Student: A lone histidine sits among the strand residues of this site on a Bacillales pullulanase, with a mix of charged and hydrophobic side chains for company. What does a nanobody need here?

The target sequence is: MKITSYEVDKLNDPTGIITGDRYEFLLGLEVPEDDELFDENNSLDLRVILVVEETEARIVQYHFLNRSNGKVLDFGLEDEEEAVVLAFCKEHYNSK

The starting nanobody is: EVQLVESGGGLVQAGGSLRLSCVASGIGARLLLMAWYRQPPGNERDWVATIVRSRPTYADSVKGRFTVSRDNAKNTLYLQMNSLEPEDTATYYCWDQDNEIWGQGTLVTVSS

The two are predicted to dock like this:
Amino acid sequence: MKITSYEVDKLNDPTGIITGDRYEFLLGLEVPEDDELFDENNSLDLRVILVVEETEARIVQYHFLNRSNGKVLDFGLEDEEEAVVLAFCKEHYNSK
Amino acid sequence: EVQLVESGGGLVQAGGSLRLSCVASGIGARLLLMAWYRQPPGNERDWVATIVRSRPTYADSVKGRFTVSRDNAKNTLYLQMNSLEPEDTATYYCWDQDNEIWGQGTLVTVSS
Repeated sequence: MKITSYEVDKLNDPTGIITGDRYEFLLGLEVPEDDELFDENNSLDLRVILVVEETEARIVQYHFLNRSNGKVLDFGLEDEEEAVVLAFCKEHYNSK
Repeated sequence: EVQLVESGGGLVQAGGSLRLSCVASGIGARLLLMAWYRQPPGNERDWVATIVRSRPTYADSVKGRFTVSRDNAKNTLYLQMNSLEPEDTATYYCWDQDNEIWGQGTLVTVSS
């Protein structure tokens, strides 16, 4: 699993009640042909909600998306994959 | 808790247009990963469109005729429906993937 592109936005809290900063990522993915996530059109995205509080960041929600039809896929990240995604998001959430 | 309320349905002639609205309210209502579904009379709910960020996607049956958009300042999701056909007759629902909730639906009837 390889992250080939990303988009990120900081989510607003107009109420001022929610703690921590939240970011929405949309990651373009490339997966091996023998992976169950593989799509012949290479049309897989991973949507991630990241929470950043002081010195810690964590993934609080994610969804695999078929890019061509926007459908949410019922797949999960393996522990190693989640660690890669988290490290990527931690590196990029403050990008401008 | 988040609530979704659809509106804008009604009776329209074939070839006509309608704009549906889905207003979200409640703490945590952000309209991030949203979808429109429709349920024709006597049938199951069918996927119509999804929007994430600024990227809409559509079912083949509505592509080129329907447009999803969102106004975050109003917490409102829209479905612009053009060139309506009798086969578009259904109750239309919005879906919030993050909160896993449906709206109550709005009926669209397209007459021939």

Tutor: That histidine is H63, counting sequentially along each chain with no antibody numbering scheme. The binder's L33 and Q97 lie against it, while its D98 forms a salt bridge with target R47. All the structures and binding changes we discuss are computed by a model, and none is measured.

Student: What happens with R to E at position 53, in the binder's CDR2?

Tutor: It gives a large predicted loss. The binder's R53 forms salt bridges with target E7 and D9 and rests against target L26. With glutamate, the model cannot place the binder reliably. A likely cause is repulsion, since an acid now replaces the partner of two acids.

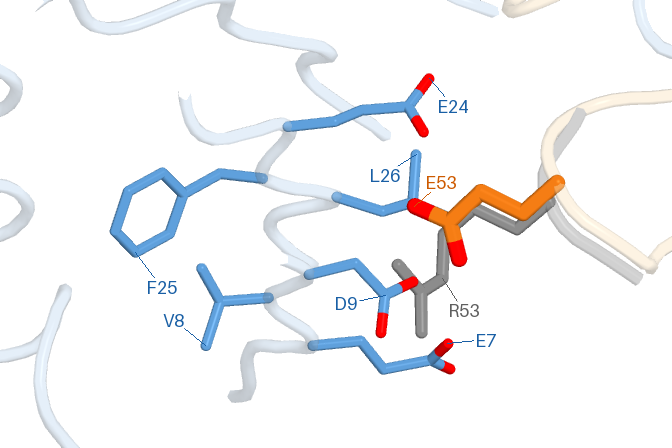
R to E at position 53 is laid onto the earlier pose near target E7, D9 and L26, with the old side chain gray, the new one orange and target residues blue. Here and below, any dashes link polar atoms that lie close in one sampled model; the discussion ignores those that don't recur across predictions.

Student: And R to S at position 53?

Tutor: Predicted binding is stronger, so this variant becomes the template, the design that receives further edits. Serine hydrogen-bonds to target E7 and D9 in place of the salt bridges. Binder V52 and R55 gain contact with target L26, although binder T57 leaves target G70 and binder D98 loses a backbone hydrogen bond to target Q61. A small polar residue may let CDR2 settle closer while still satisfying the acids.

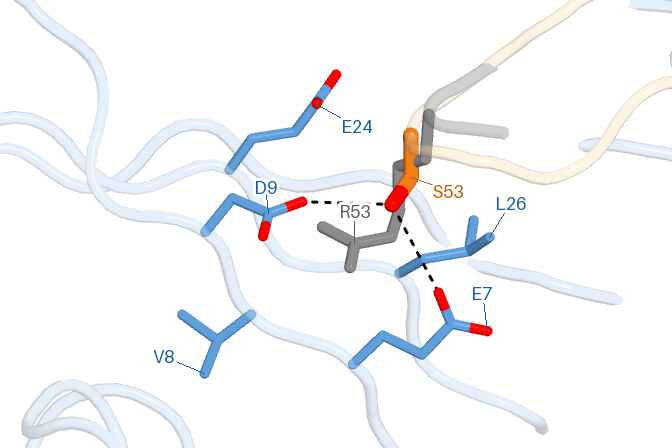
R to S at position 53 is shown with target E7, D9, E24 and L26.

Student: What about R to T at position 55, in the same loop?

Tutor: This variant is a much poorer predicted binder. In the template, R55 lies against target L26 and pairs with target D45, despite the nearby positive charge of target R67. With threonine, no dependable pose emerges, so this template may rely on the arginine's contacts.

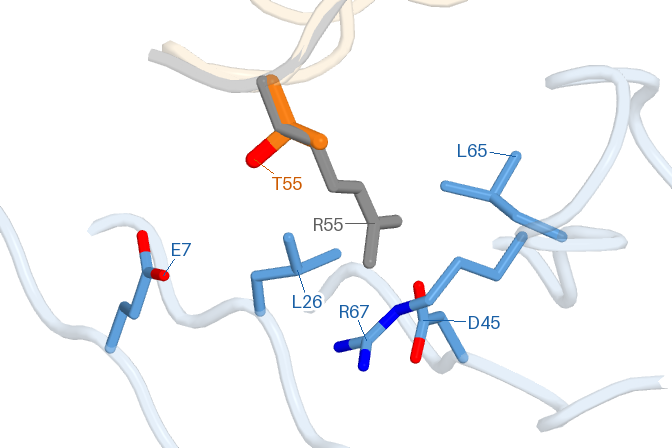
R to T at position 55 is shown with target E7, L26, D45 and R67.

Student: How does L to T at position 33, in CDR1, fare?

Tutor: The modelled interface deteriorates sharply. Binder L33 nestles against target R47 and H63, and the threonine variant has no trustworthy placement. Arginine and histidine both offer flat faces for packing, which a shorter, more polar side chain probably covers less well.

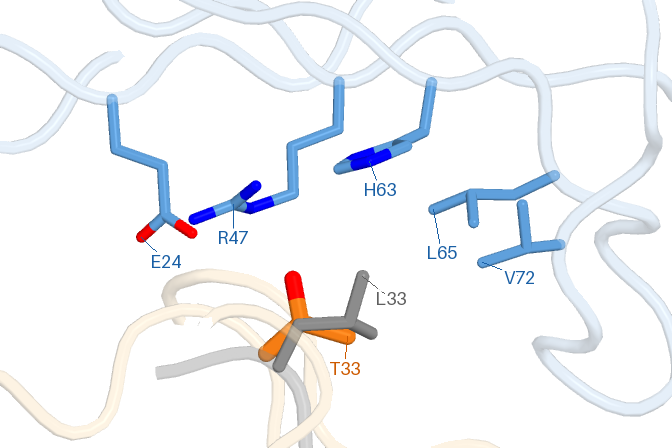
L to T at position 33 is shown with target R47, H63 and L65.

Student: Suppose R to T at position 55 comes with T to S at position 57?

Tutor: Predicted binding is far weaker, and the pose is uncertain. Along with the arginine, the binder loses a methyl group from T57, which sits against target loop residues S68 and N69. The edit at 55 already does badly alone on this template, so we learn only that serine does not rescue it.

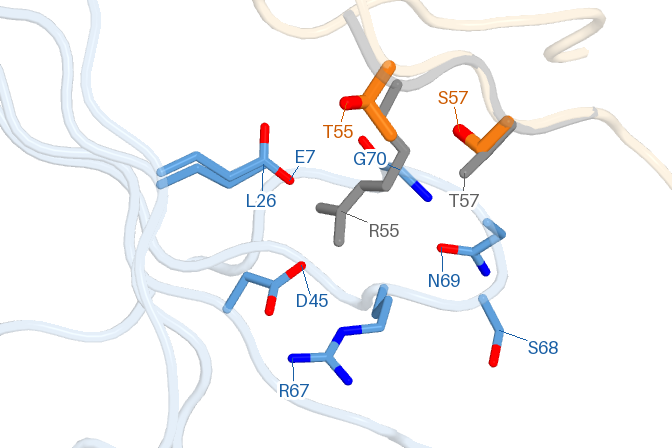
R to T at position 55 and T to S at position 57 are laid onto the earlier pose near target D45, R67, S68 and N69.

Student: What does D to K at position 98, in CDR3, do?

Tutor: It brings a large predicted loss. Binder D98 pairs with target R47 and leans on target Q61. Lysine would confront that arginine with another positive charge, which plausibly explains why no convincing complex forms.

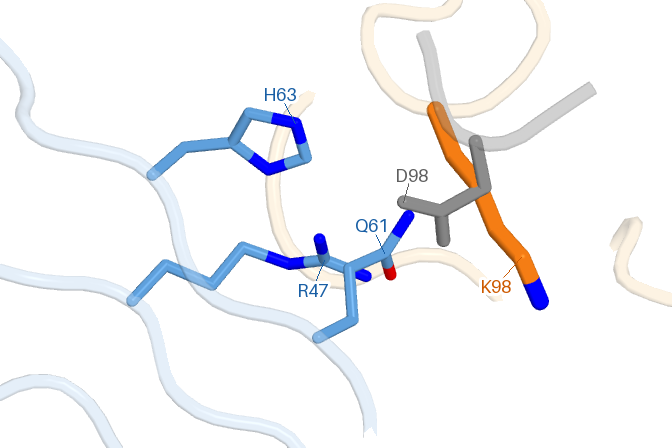
D to K at position 98 is shown with target R47, Q61 and H63.

Student: How about R to E at position 30 together with E to K at position 100?

Tutor: The modelled interface improves, and both edits enter the template. In CDR1, the binder's R30 sits close to target R22, positive beside positive. Glutamate makes a salt bridge there instead and also rests on target P14, while binder V52 gains contact with target R47. Position 100 has no lasting contact with the target before or after. That points toward position 30, though this variant alone cannot separate the edits.

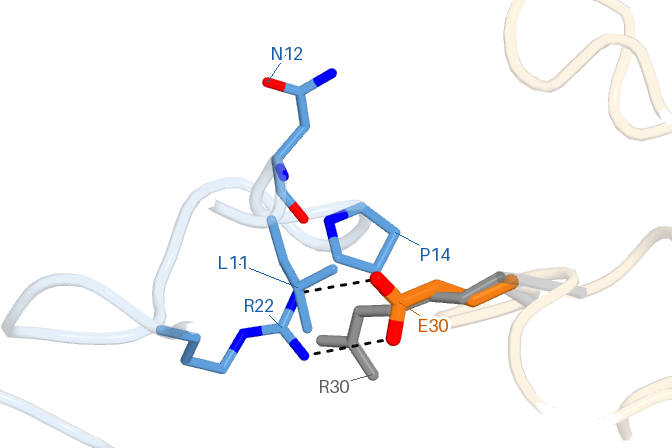
R to E at position 30 is shown with target L11, N12, P14 and R22.

Student: And E back to R at position 30, keeping the binder's K100?

Tutor: That is a predicted loss. The salt bridge to target R22 and the packing against target P14 disappear, and the arginine only grazes target L11 and N12. Because K100 stays, this isolates the value of the binder's E30.

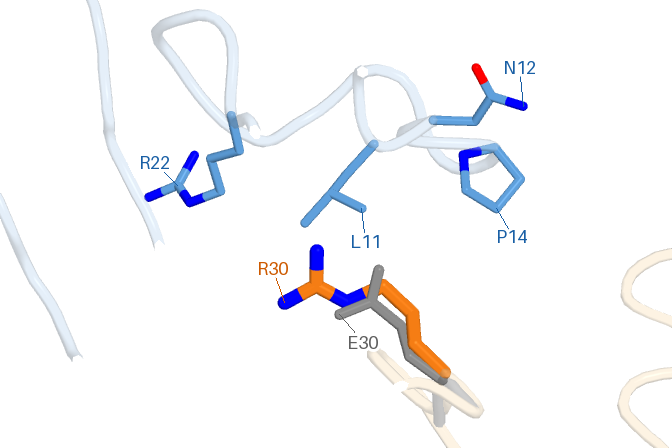
E to R at position 30 is shown with target L11, N12, P14 and R22.

Student: What follows from E to A at position 30 with S to V at position 54?

Tutor: Predicted binding is much weaker, with no reliable pose. Alanine cannot pair with target R22, and valine lacks the hydroxyl of binder S54, which hydrogen-bonds to target E7. Either removal could be responsible, or both.

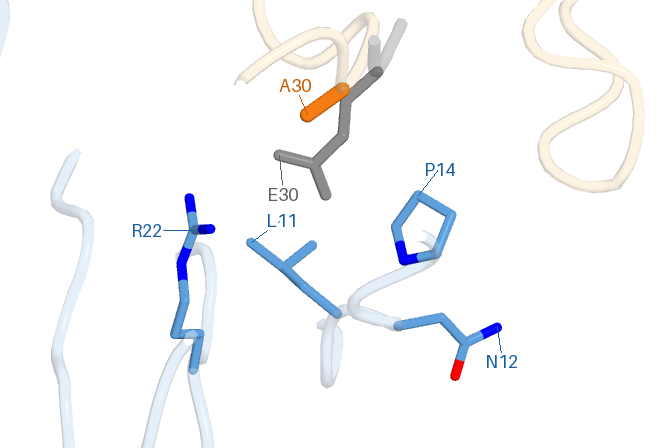
E to A at position 30 is shown with target P14 and R22.

Student: What about Q to L at position 97, in CDR3?

Tutor: The predicted loss is large. Glutamine touches both target H63 and V72, whereas leucine keeps only V72. Farther away, binder S53 and S54 lose their hydrogen bonds to target E7, and binder V52 leaves target R47. The glutamine may help hold the whole nanobody at a suitable angle, which a branched hydrophobic residue of similar size need not do.

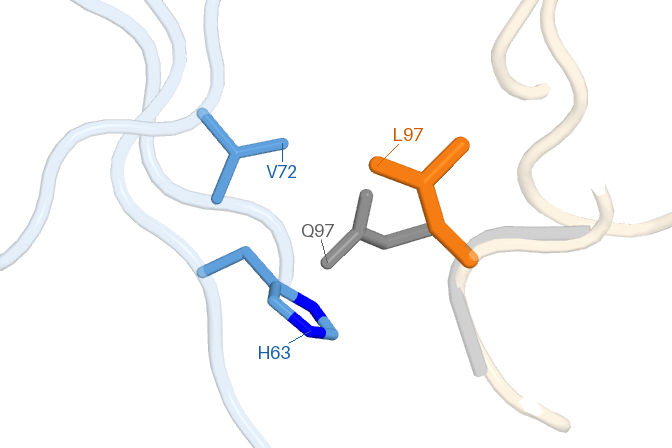
Q to L at position 97 is shown with target H63 and V72.

Student: And E to G at position 30 with D to S at position 98?

Tutor: This variant is a poorer predicted binder, and it adopts a different pose. Glycine only brushes target L11, E24 and R47, while serine lies against target R47 and H63. The salt bridges to target R22 and R47 are both gone, suggesting that together they help set the orientation.

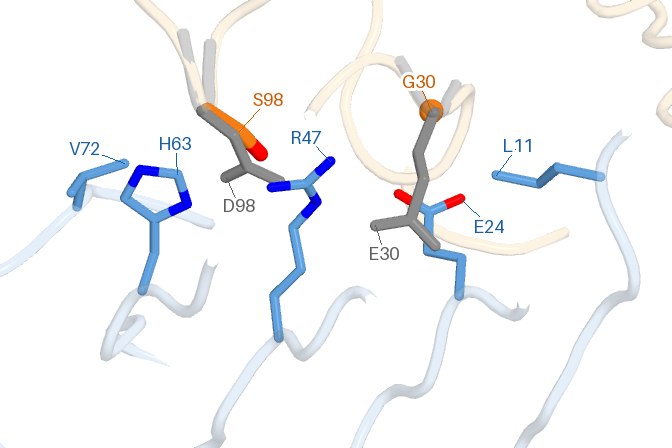
D to S at position 98 and E to G at position 30 are shown near target L11, E24, R47 and H63, with the old binder laid onto the new pose.

Student: How does L to I at position 33 fare with T to D at position 50?

Tutor: The modelled interface deteriorates badly, leaving the binder's placement in doubt. In the template, L33 fits against target R47, H63 and L65, and T50 of CDR2 meets target G70. Isoleucine branches nearer the backbone and may fit poorly, while aspartate may bury a charge beside a glycine that cannot balance it. Their shares are unknown.

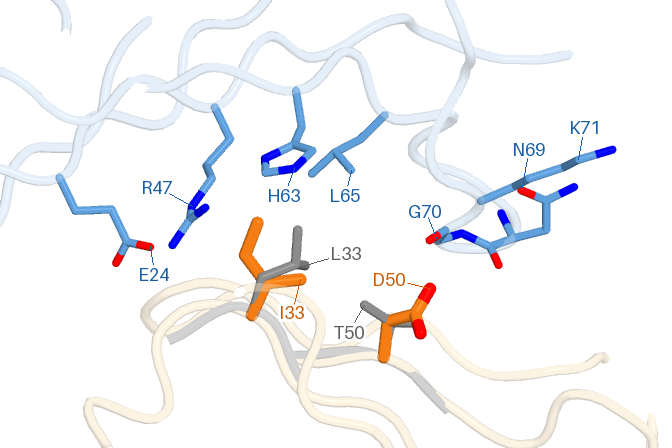
L to I at position 33 and T to D at position 50 are laid onto the earlier pose near target R47, H63, L65 and G70.

Student: What about E to Y at position 30 with S to R at position 53?

Tutor: Predicted binding is far weaker. Tyrosine spreads over target L11, N12, D13, P14 and I18 but gives up the salt bridge to target R22. Arginine regains salt bridges with target E7 and D9, yet binder S54 loses its bond to E7 and binder R55 leaves target L26. Binder I27 reaches target I18, and binder V52 shifts from target R47 to L65. The new contacts apparently do not repay the lost ones, though neither edit can be blamed alone.

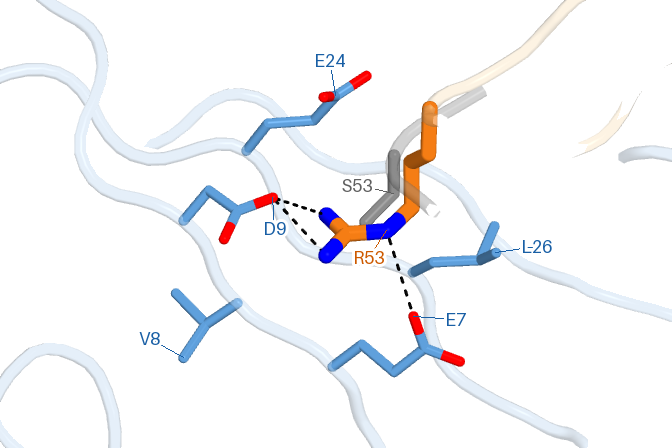
S to R at position 53 is shown with target E7, D9, E24 and L26.

Student: What does R to T at position 55 do on the current template?

Tutor: Here it gives a predicted gain and joins the template. Threonine hydrogen-bonds to target E7 and stays against target L26. It gives up salt bridges to target E7 and D45 but removes a positive charge from beside target R67. The binder's framework W47 gains contact with target S68, and its V52 moves from target R47 to E24.

The same edit is a large predicted loss on the earlier template, which differs only in lacking E30 and K100. Perhaps the binder's E30 anchors the complex enough to make R55 dispensable, but the local contacts alone do not explain the reversal.

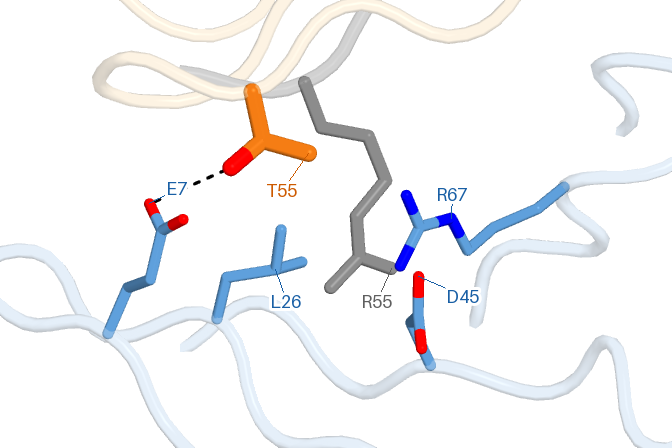
R to T at position 55 is shown with target E7, L26, D45 and R67.

Student: And A to I at position 29, in CDR1?

Tutor: The result is a much poorer predicted binder with no settled pose. Alanine only skims target P14, so its contacts explain little. The bulkier residue might distort the loop carrying the binder's E30.

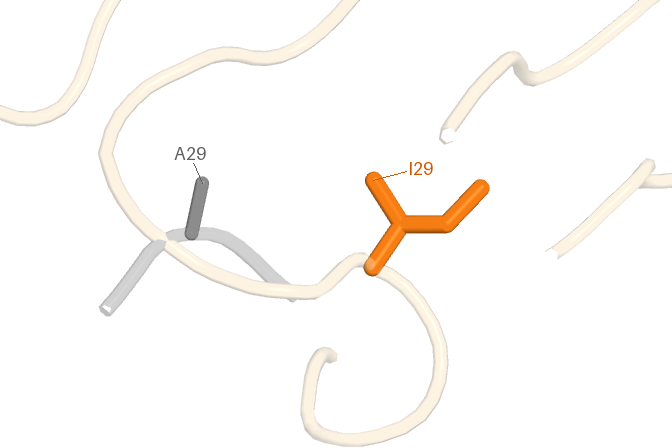
A to I at position 29 is laid onto the earlier pose, with no target residue near enough to draw.

Student: How about E to Q at position 30 with V to T at position 52?

Tutor: Together they cause a large predicted loss. Glutamine loses the salt bridge to target R22 and hardly reaches target P14. Threonine keeps valine's contact with target E24 but loses target L26. New hydrogen bonds, from binder S53 to target E24 and binder S54 to target D9, do not compensate. Both edits roughly preserve shape, so the lost charge, the lost hydrophobic surface or both probably matter.

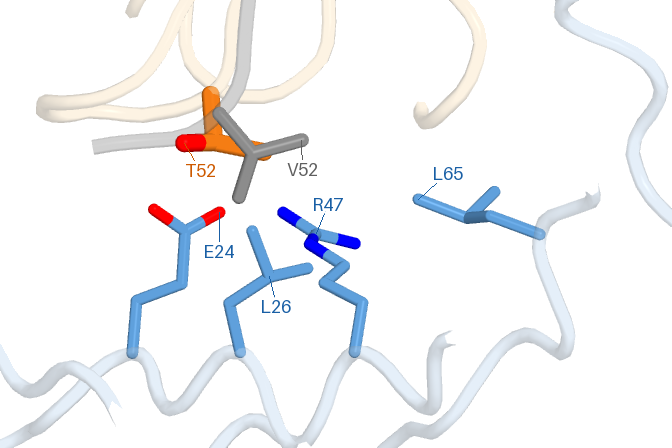
V to T at position 52 is shown with target E24, L26, R47 and L65.

Student: Which design comes out best overall?

Tutor: The template carrying R to E at position 30, R to S at position 53, R to T at position 55 and E to K at position 100. Its predicted binding is far stronger than the starting design's, and its interface is modelled with confidence.

Its sequence is: EVQLVESGGGLVQAGGSLRLSCVASGIGAELLLMAWYRQPPGNERDWVATIVSSTPTYADSVKGRFTVSRDNAKNTLYLQMNSLEPEDTATYYCWDQDNKIWGQGTLVTVSS

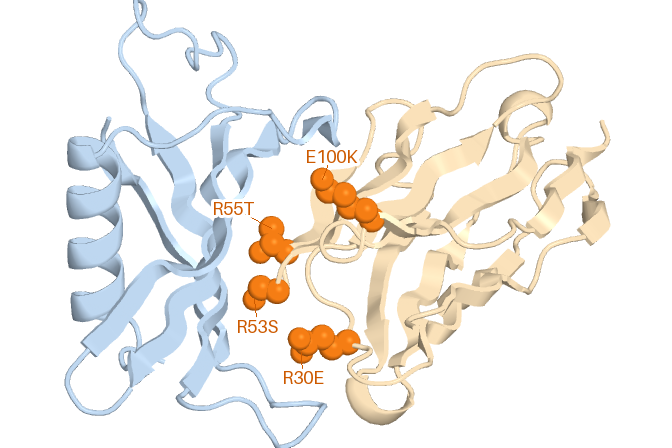
The whole final complex shows the target in pale blue and the binder in pale orange, with side chains that differ from the start as orange spheres.

Student: So what does this target want from a binder?

Tutor: The predictions favor acidic residues facing its arginines, with binder E30 at target R22 and binder D98 at target R47. They favor leucine at 33 and glutamine at 97 against target H63. In CDR2, they favor the small hydroxyl residues S53, S54 and T55 along target E7 and D9, although T55 helps only with E30 and K100 present. Binder V52 covers target L26, and binder W47 and T57 meet the target stretch from R67 to G70, but no variant isolates these or S54.

The predictions disfavor an acid at 53, a positive charge at 30 or 98, isoleucine at 29, threonine at 33 and leucine at 97. They also caution against trading the salt bridge at target R22 for broader contact, or assuming that an edit behaves alike on every template.